# Designing a minibinder against a phenylacetic acid degradation protein

The target was the phenylacetic acid degradation protein from a Gammaproteobacteria bacterium.

Target sequence: MTGTAMDVFKQDNYAAHLGLEIVEINEGSSLVKMPIRPFHLNGGGRVHGGALLSLADLALAAAAISRGDYGSAVSVQMNFMKGATEGTLWARGIELSSGRSIRHYQVSVEDDNQTLIGSFQGTVYLMQNPDKLLNKSQQKK

Starting binder sequence: MELTVLNGSYTTEDGDRVFIHATLFFDDGEWKAFIVVLAVNEKGKYAELHKEETILDPENPRKEFLEKVAKFGKKASKEVLKAIR

The two are predicted to dock like this:
Amino acid sequence: MTGTAMDVFKQDNYAAHLGLEIVEINEGSSLVKMPIRPFHLNGGGRVHGGALLSLADLALAAAAISRGDYGSAVSVQMNFMKGATEGTLWARGIELSSGRSIRHYQVSVEDDNQTLIGSFQGTVYLMQNPDKLLNKSQQKK
Amino acid sequence: MELTVLNGSYTTEDGDRVFIHATLFFDDGEWKAFIVVLAVNEKGKYAELHKEETILDPENPRKEFLEKVAKFGKKASKEVLKAIR
């Protein structure tokens, strides 16, 4: 776990507001938890799909930035398997592929019994040689 | 950036869910496919049944991509059911 990566996430007001807690950041992987609170629940009394997506997105971001690479998620999707109502949710992010400009991440969201609550996939685009790409973009414009 | 994403799912006769996530993208001068297949039983136990990243034929990358997704979906389903039971 790098101090620089943790410093970036300390300023994430959205994650703090949702009560998301980064537990581990390792090279290409992450663990984030969300203790379930009443404000996470949808009208049916289960954790809101948006909260599940936000939890998984932070796990993706933590796994991606842990390598020191600079990129943005350009596509995400989540499969919702089971509802959750109480306890803590755990999002485990892992890098599944690491191409030059495109990388793929899987996040598994589980409850305290390791039951899969949701499965998330994210695709990250990396800036190759940011100074070169910035200069090329400026020249085109 | 070039990115096409396909997501699919189906439920087996035994009640297991199978999810396929696949991307077609251009990276490092090549058209590539990334495919991952996940199976989940009714108890929420799960396994990754397939993961690949392959270089596609630049003449017909979209056709090859779609054929791979269709083929791996069915094949992976049968193997998944044996692995997680």

All structures and outcomes described here were computed, and none has been tested in the lab.

## The binder's N-terminus

The first variant carried L3F, and its predicted effect was negative. The binder's Leu3, in the opening loop, had rested against the target's Thr123. Phenylalanine met the target's Val74 instead, the pose shifted, and contacts as far away as the binder's Phe34 were lost. The ring was probably a poor fit for the space leucine had filled.

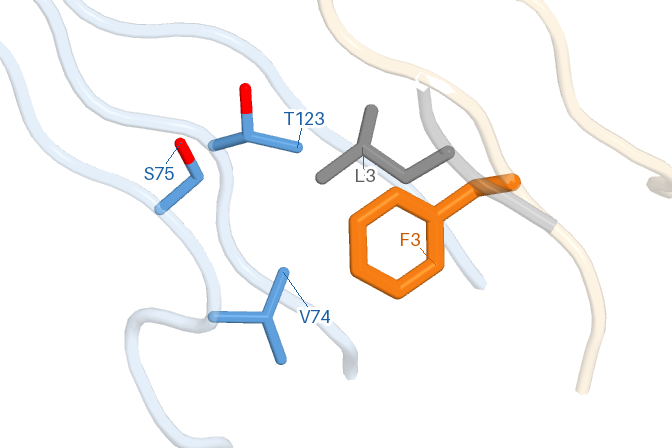
L3F, with the old side chain in gray, the new one in orange and the target's Val74, Ser75 and Thr123 in blue. In every panel, a dashed line is a polar contact in that particular model; the text follows the consensus of the predictions, so the two can differ.

Together, M1Q and D28N reduced predicted binding. The binder's Met1 had lain across the target's Val74, Ile102 and Tyr125, but glutamine kept only Tyr125. In another binder loop, Asn28 hydrogen-bonded to the target's Arg100, while the binder's Asp27 lost its bond to that residue's backbone. A polar amide may suit the hydrophobic patch less well, though either change could have been responsible.

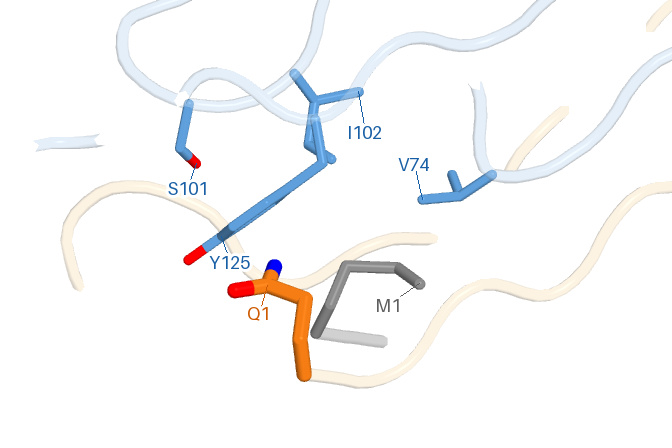
M1Q beside the target's Val74, Ser101, Ile102 and Tyr125.

## The sheet facing the target's Met81 and Leu96

The combination of F19Y, V40E and E53S was strongly disfavored by the calculation. The binder's Phe19, on strand 2, and Val40, on strand 3, had both covered the target's Met81, while Glu53 on strand 4 had hydrogen-bonded to the target's Ser97. The variant could not be placed reliably, so its contacts are unknown. Adding a hydroxyl and a charge around a methionine was one plausible problem.

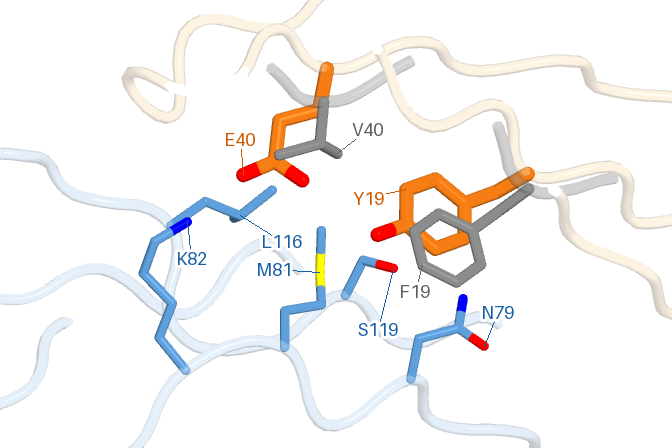
F19Y and V40E near the target's Asn79, Met81 and Leu116.

With F19M and K51E, predicted binding improved, and this variant became the working design. Both binder positions kept their target partners: Asn79 and Met81 for Met19, and Leu96 for Glu51 on strand 4. The binder's Arg17 and Lys45 gained hydrogen bonds to the target backbone at Phe80 and Asn113, respectively. Flexible methionine may have let the surfaces settle together, but its share cannot be separated from that of the charge reversal.

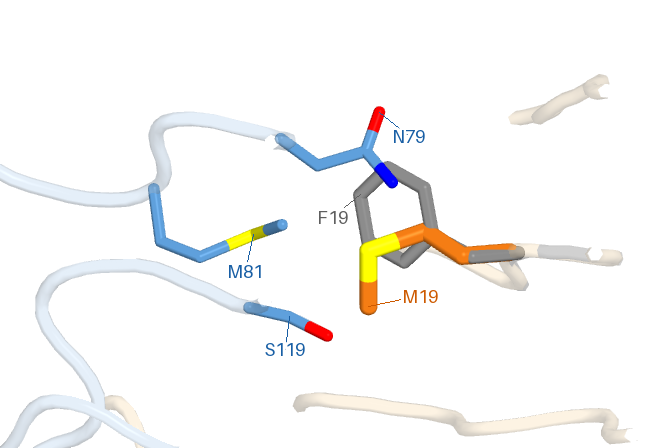
F19M with the target's Asn79, Met81 and Ser119.

M19A, E48D and E53K made the modelled interaction much weaker. The binder's Ala19 still touched the target's Asn79 and Met81, with far less surface to offer. On strand 4, Asp48 had no lasting partner, and Lys53 bonded to the backbone of the target's Leu96 in place of Ser97. The binder's Arg17 also left the target's Met81, so thinner coverage there may have contributed.

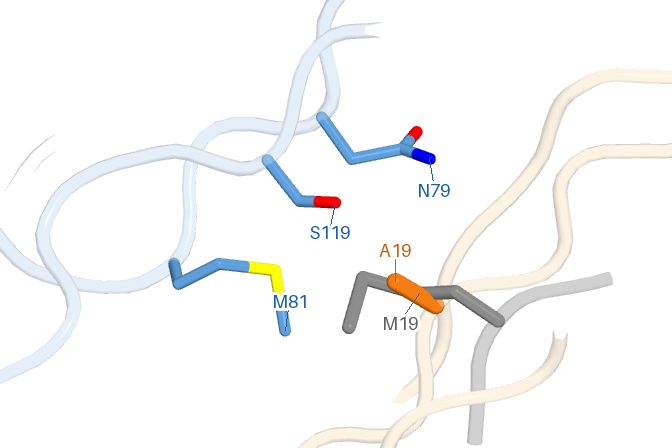
M19A opposite the target's Asn79, Met81 and Ser119.

F34L alone was predicted to diminish binding sharply. On the binder's strand 3, Phe34 had spanned the target's Leu96, Ser97 and His104. The smaller leucine no longer reached Ser97, and the binder's Glu51 came away from Leu96. In this setting, apparently, nothing made up for the lost packing.

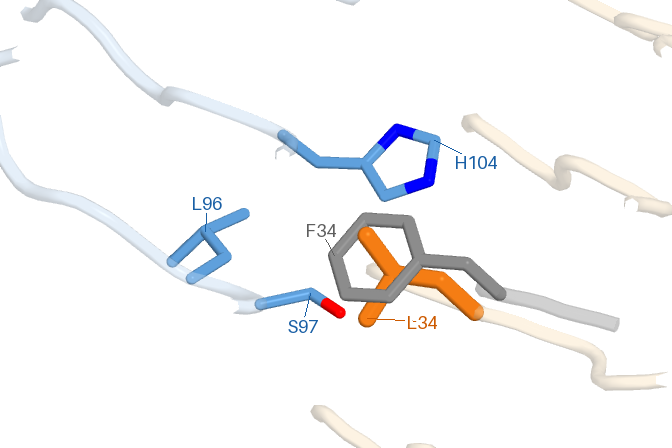
F34L against the target's Leu96, Ser97 and His104.

Pairing R17E with F34H had a strongly negative predicted effect. The binder's Arg17, on strand 2, had hydrogen-bonded to the target's Asn79 and Phe80 backbone and leaned on Met81. Glutamate cannot donate such bonds, and histidine put a more polar ring at the position facing the target's Leu96. No dependable pose emerged, leaving both explanations tentative.

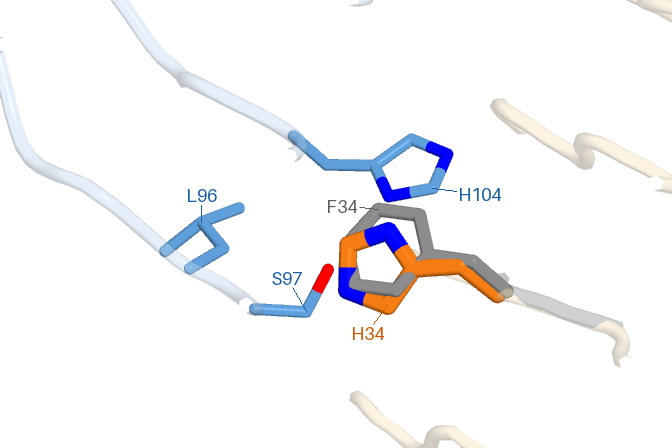
F34H laid onto the earlier design's pose, with the target's Leu96, Ser97 and His104.

## Around the target's Arg100, Ile102 and His104

The single change G29D was predicted to boost binding and was carried into the working design. Gly29, in the binder loop after strand 2, had made no persistent contact, whereas aspartate formed a salt bridge with the target's Arg100. The binder's Asp27 and Asp28 also gained hydrogen bonds to the target backbone at Ile102 and Arg100. The charge pair probably helped hold the two loops together.

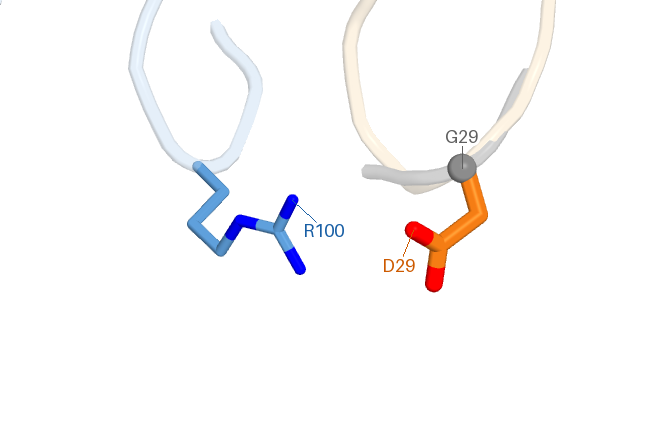
G29D next to the target's Arg100.

Predicted binding fell steeply with M19F and T23N. The binder's Phe19 kept methionine's partners, but nearby Arg17 lost its hold on the target's Phe80 and Met81. Further along strand 2, Asn23 touched the target's His104 without the hydrogen bond threonine had made. This variant alone could not show which loss mattered.

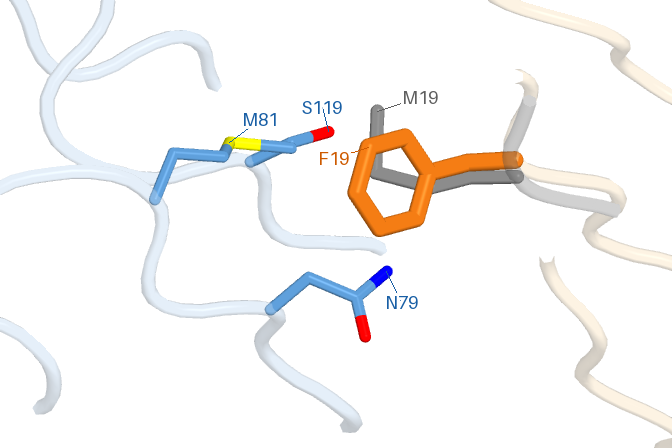
M19F beside the target's Asn79, Met81 and Ser119.

M1L left predicted binding essentially unchanged and was not kept. At the binder's N-terminus, leucine held on to the target's Val74 and Tyr125 while giving up Ile102. That contact seemed dispensable when a hydrophobic side chain still covered the rest of the patch.

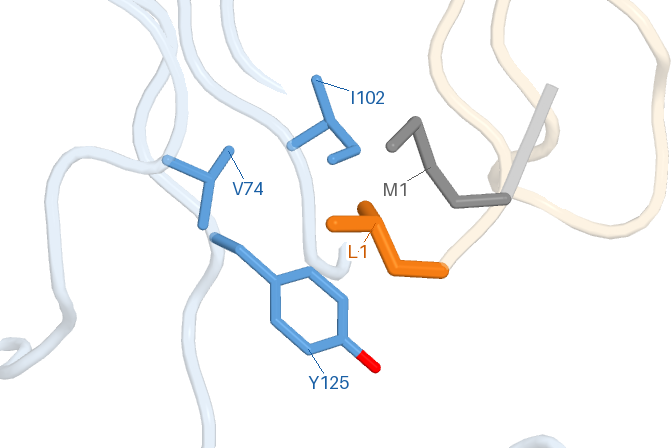
M1L with the target's Val74, Ile102 and Tyr125.

The calculation disfavored T4I. Neither threonine nor isoleucine at this position on the binder's strand 1 touched the target consistently, so the contacts do not explain the result.

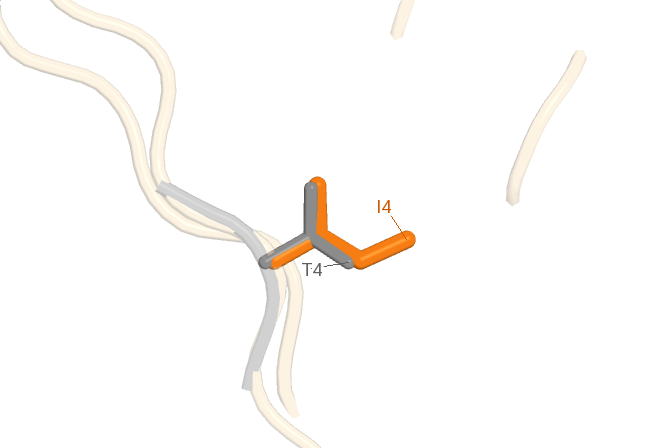
T4I, with no target residue near enough to be drawn.

Combining M1L with E48L had a roughly neutral predicted effect, and the working design stayed as it was. The binder's Leu1 behaved as before. On strand 4, Glu48 had only grazed the target's Gln106, and leucine settled against the target's Leu96 instead. The added hydrophobic contact brought no evident benefit.

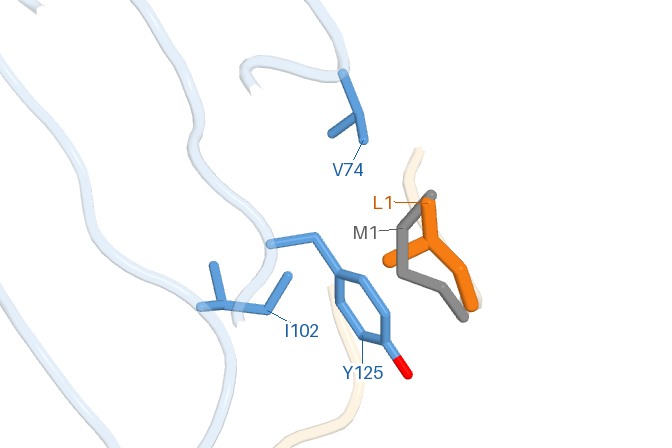
M1L in the paired variant, near the target's Val74, Ile102 and Tyr125.

On its own, T23N greatly reduced predicted binding. The binder's Asn23 again lost the hydrogen bond to the target's His104, and a new one to the target's Thr123 did not compensate. Threonine's compact, branched shape favors strands and may have fitted this spot better. This change could have been enough to account for the earlier result with M19F.

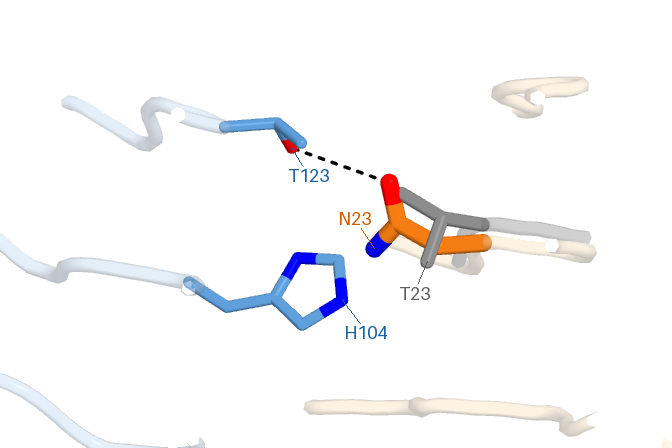
T23N with the target's His104 and Thr123.

## Across the target's Leu96, Gln106 and Leu116

The modelled interaction got stronger with F34L, E48S and E52L, and all three entered the working design. The binder's Leu34 again missed the target's Ser97, but Leu52 on strand 4 now lay against it, where glutamate had made no regular contact. The binder's Ser48 turned a glancing contact with the target's Gln106 into a hydrogen bond, and its His50 met the target's Leu96 as its Glu51 and Glu53 disengaged.

F34L alone had been strongly disfavored in an earlier design. Here, a rearranged strand 4 may have covered what the ring left exposed, although no single change can take the credit.

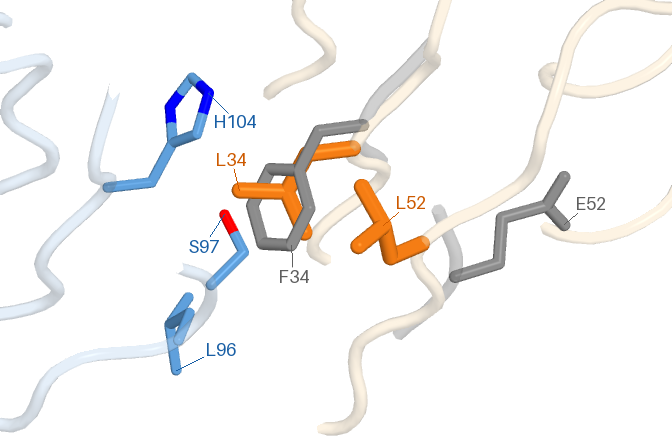
F34L and E52L around the target's Leu96, Ser97 and His104.

M19R with L38R was predicted to diminish binding greatly. The binder's Arg19 hydrogen-bonded to the target's Asn79 but abandoned Met81. On strand 3, Leu38 had lightly brushed the target's Gln106, Leu116 and Ser119, and arginine bonded to Ser119. The new bonds probably did not repay the cost of crowding two positive charges into a partly hydrophobic area.

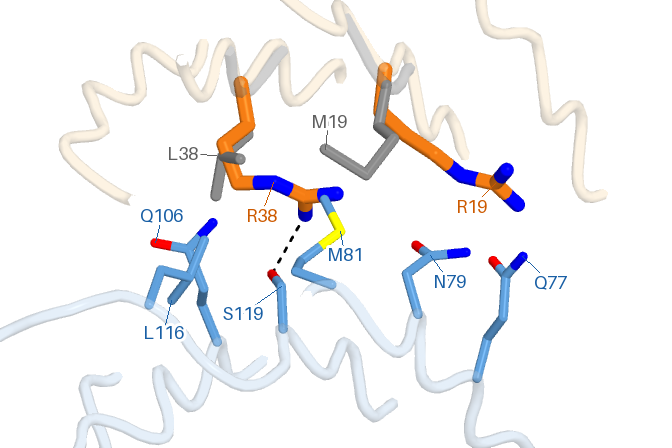
L38R and M19R among the target's Asn79, Met81, Gln106, Leu116 and Ser119.

For F25W, L38A and G44F, the predicted effect was large and negative. On the binder, Trp25 kept phenylalanine's contacts with the target's Ile102 and His104, while Ala38 fell out of reach. Gly44, on strand 4, had shared a backbone hydrogen bond with the target's Leu116. Phenylalanine lost it and lay against the target's Met81, Lys82 and Thr115, suggesting that its bulk pried the backbones apart.

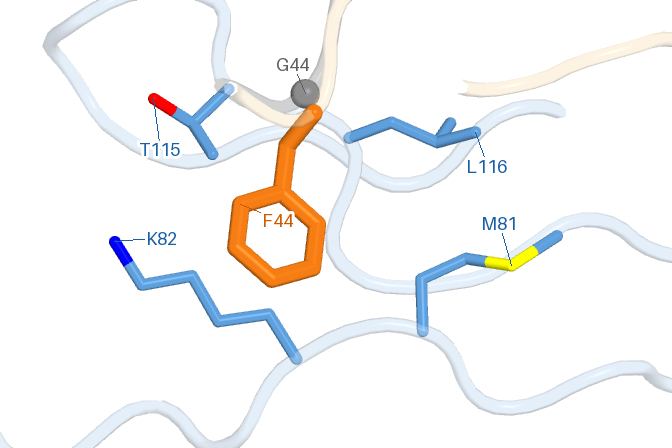
G44F beside the target's Met81, Lys82, Thr115 and Leu116.

A variant with M19Q and Y46A was heavily disfavored by the calculation. The binder's Tyr46, on strand 4, had covered the target's Ser108, Glu110 and Leu116 and hydrogen-bonded to Glu110. Alanine removed both ring and hydroxyl, while glutamine made the position facing the target's Met81 polar. Either could have hurt, and there was no trustworthy pose to inspect.

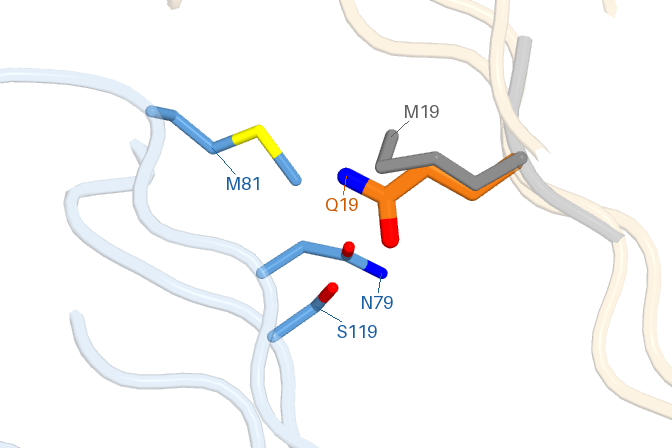
M19Q laid onto the earlier design's pose, with the target's Asn79, Met81 and Ser119.

F26G, L34A and E42N left the modelled interaction far weaker. The binder's Ala34 kept the target's His104 but lost Leu96, while binder positions 26 and 42 remained marginal contacts. The binder's acidic loop lost backbone bonds and its salt bridge to the target's Arg100, perhaps because glycine loosened the strand leading into it.

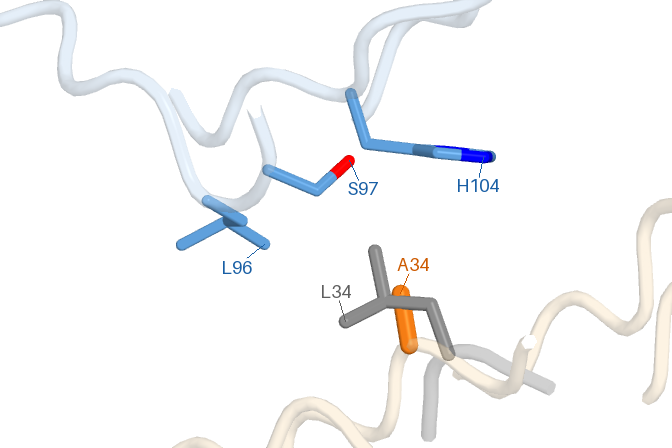
L34A facing the target's Leu96, Ser97 and His104.

With M19F and S48P, predicted binding was much reduced. The binder's Phe19 touched the target's Met81 but no longer Asn79, and Pro48 lost the hydrogen bond to the target's Gln106. Proline lacks a backbone NH and may have distorted strand 4, where the binder's Tyr46 also slipped off the target's Ser108.

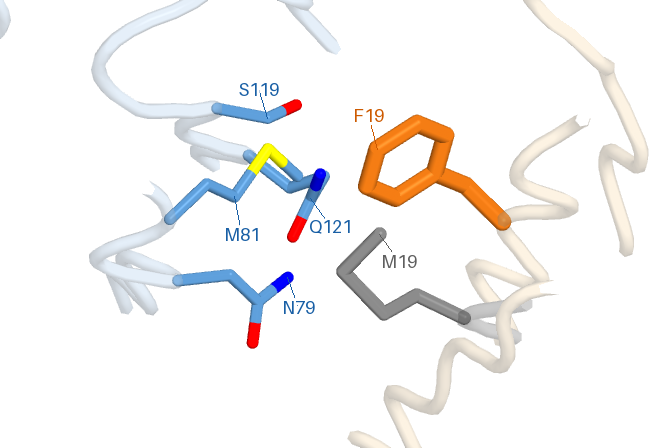
M19F near the target's Asn79, Met81, Ser119 and Gln121.

## What this target wants from a binder

The best design overall carried F19M, G29D, F34L, E48S, K51E and E52L. The calculation favored it by a wide margin over the start and modelled its interface with confidence.

Final binder sequence: MELTVLNGSYTTEDGDRVMIHATLFFDDDEWKALIVVLAVNEKGKYASLHELETILDPENPRKEFLEKVAKFGKKASKEVLKAIR

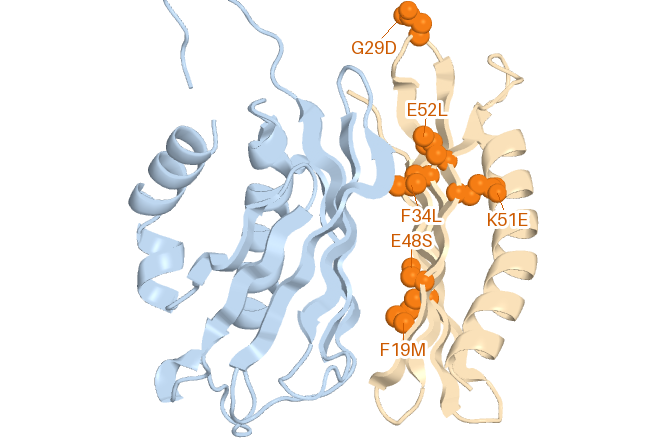
The final complex, with the target in pale blue, the binder in pale orange and side chains that differ from the start as orange spheres.

The predictions favored a binder sheet laid over the target's strands, with hydrophobic side chains on the exposed nonpolar patches. Methionine or leucine at binder position 1 covered the target's Val74 and Tyr125, Met19 covered its Met81, and Phe25 covered its Ile102 and His104. The target's Leu96 and Ser97 were served either by the binder's Phe34 or by Leu34 together with His50 and Leu52.

The favored polar features were an acidic binder loop at positions 27 to 29 for the target's Arg100, threonine at 23 for its His104, arginine at 17 for its Phe80 backbone, tyrosine at 46 for its Glu110, and serine at 48 for its Gln106. Of these, Asp29 and Thr23 had the clearest support, from single changes.

The calculation disfavored phenylalanine at binder position 3, isoleucine at 4, asparagine at 23, and shrinking 34 without support nearby. Combined changes also argued, less directly, against polar or charged residues at 19, 38 and 40, bulk at Gly44, and new glycines or prolines within the strands.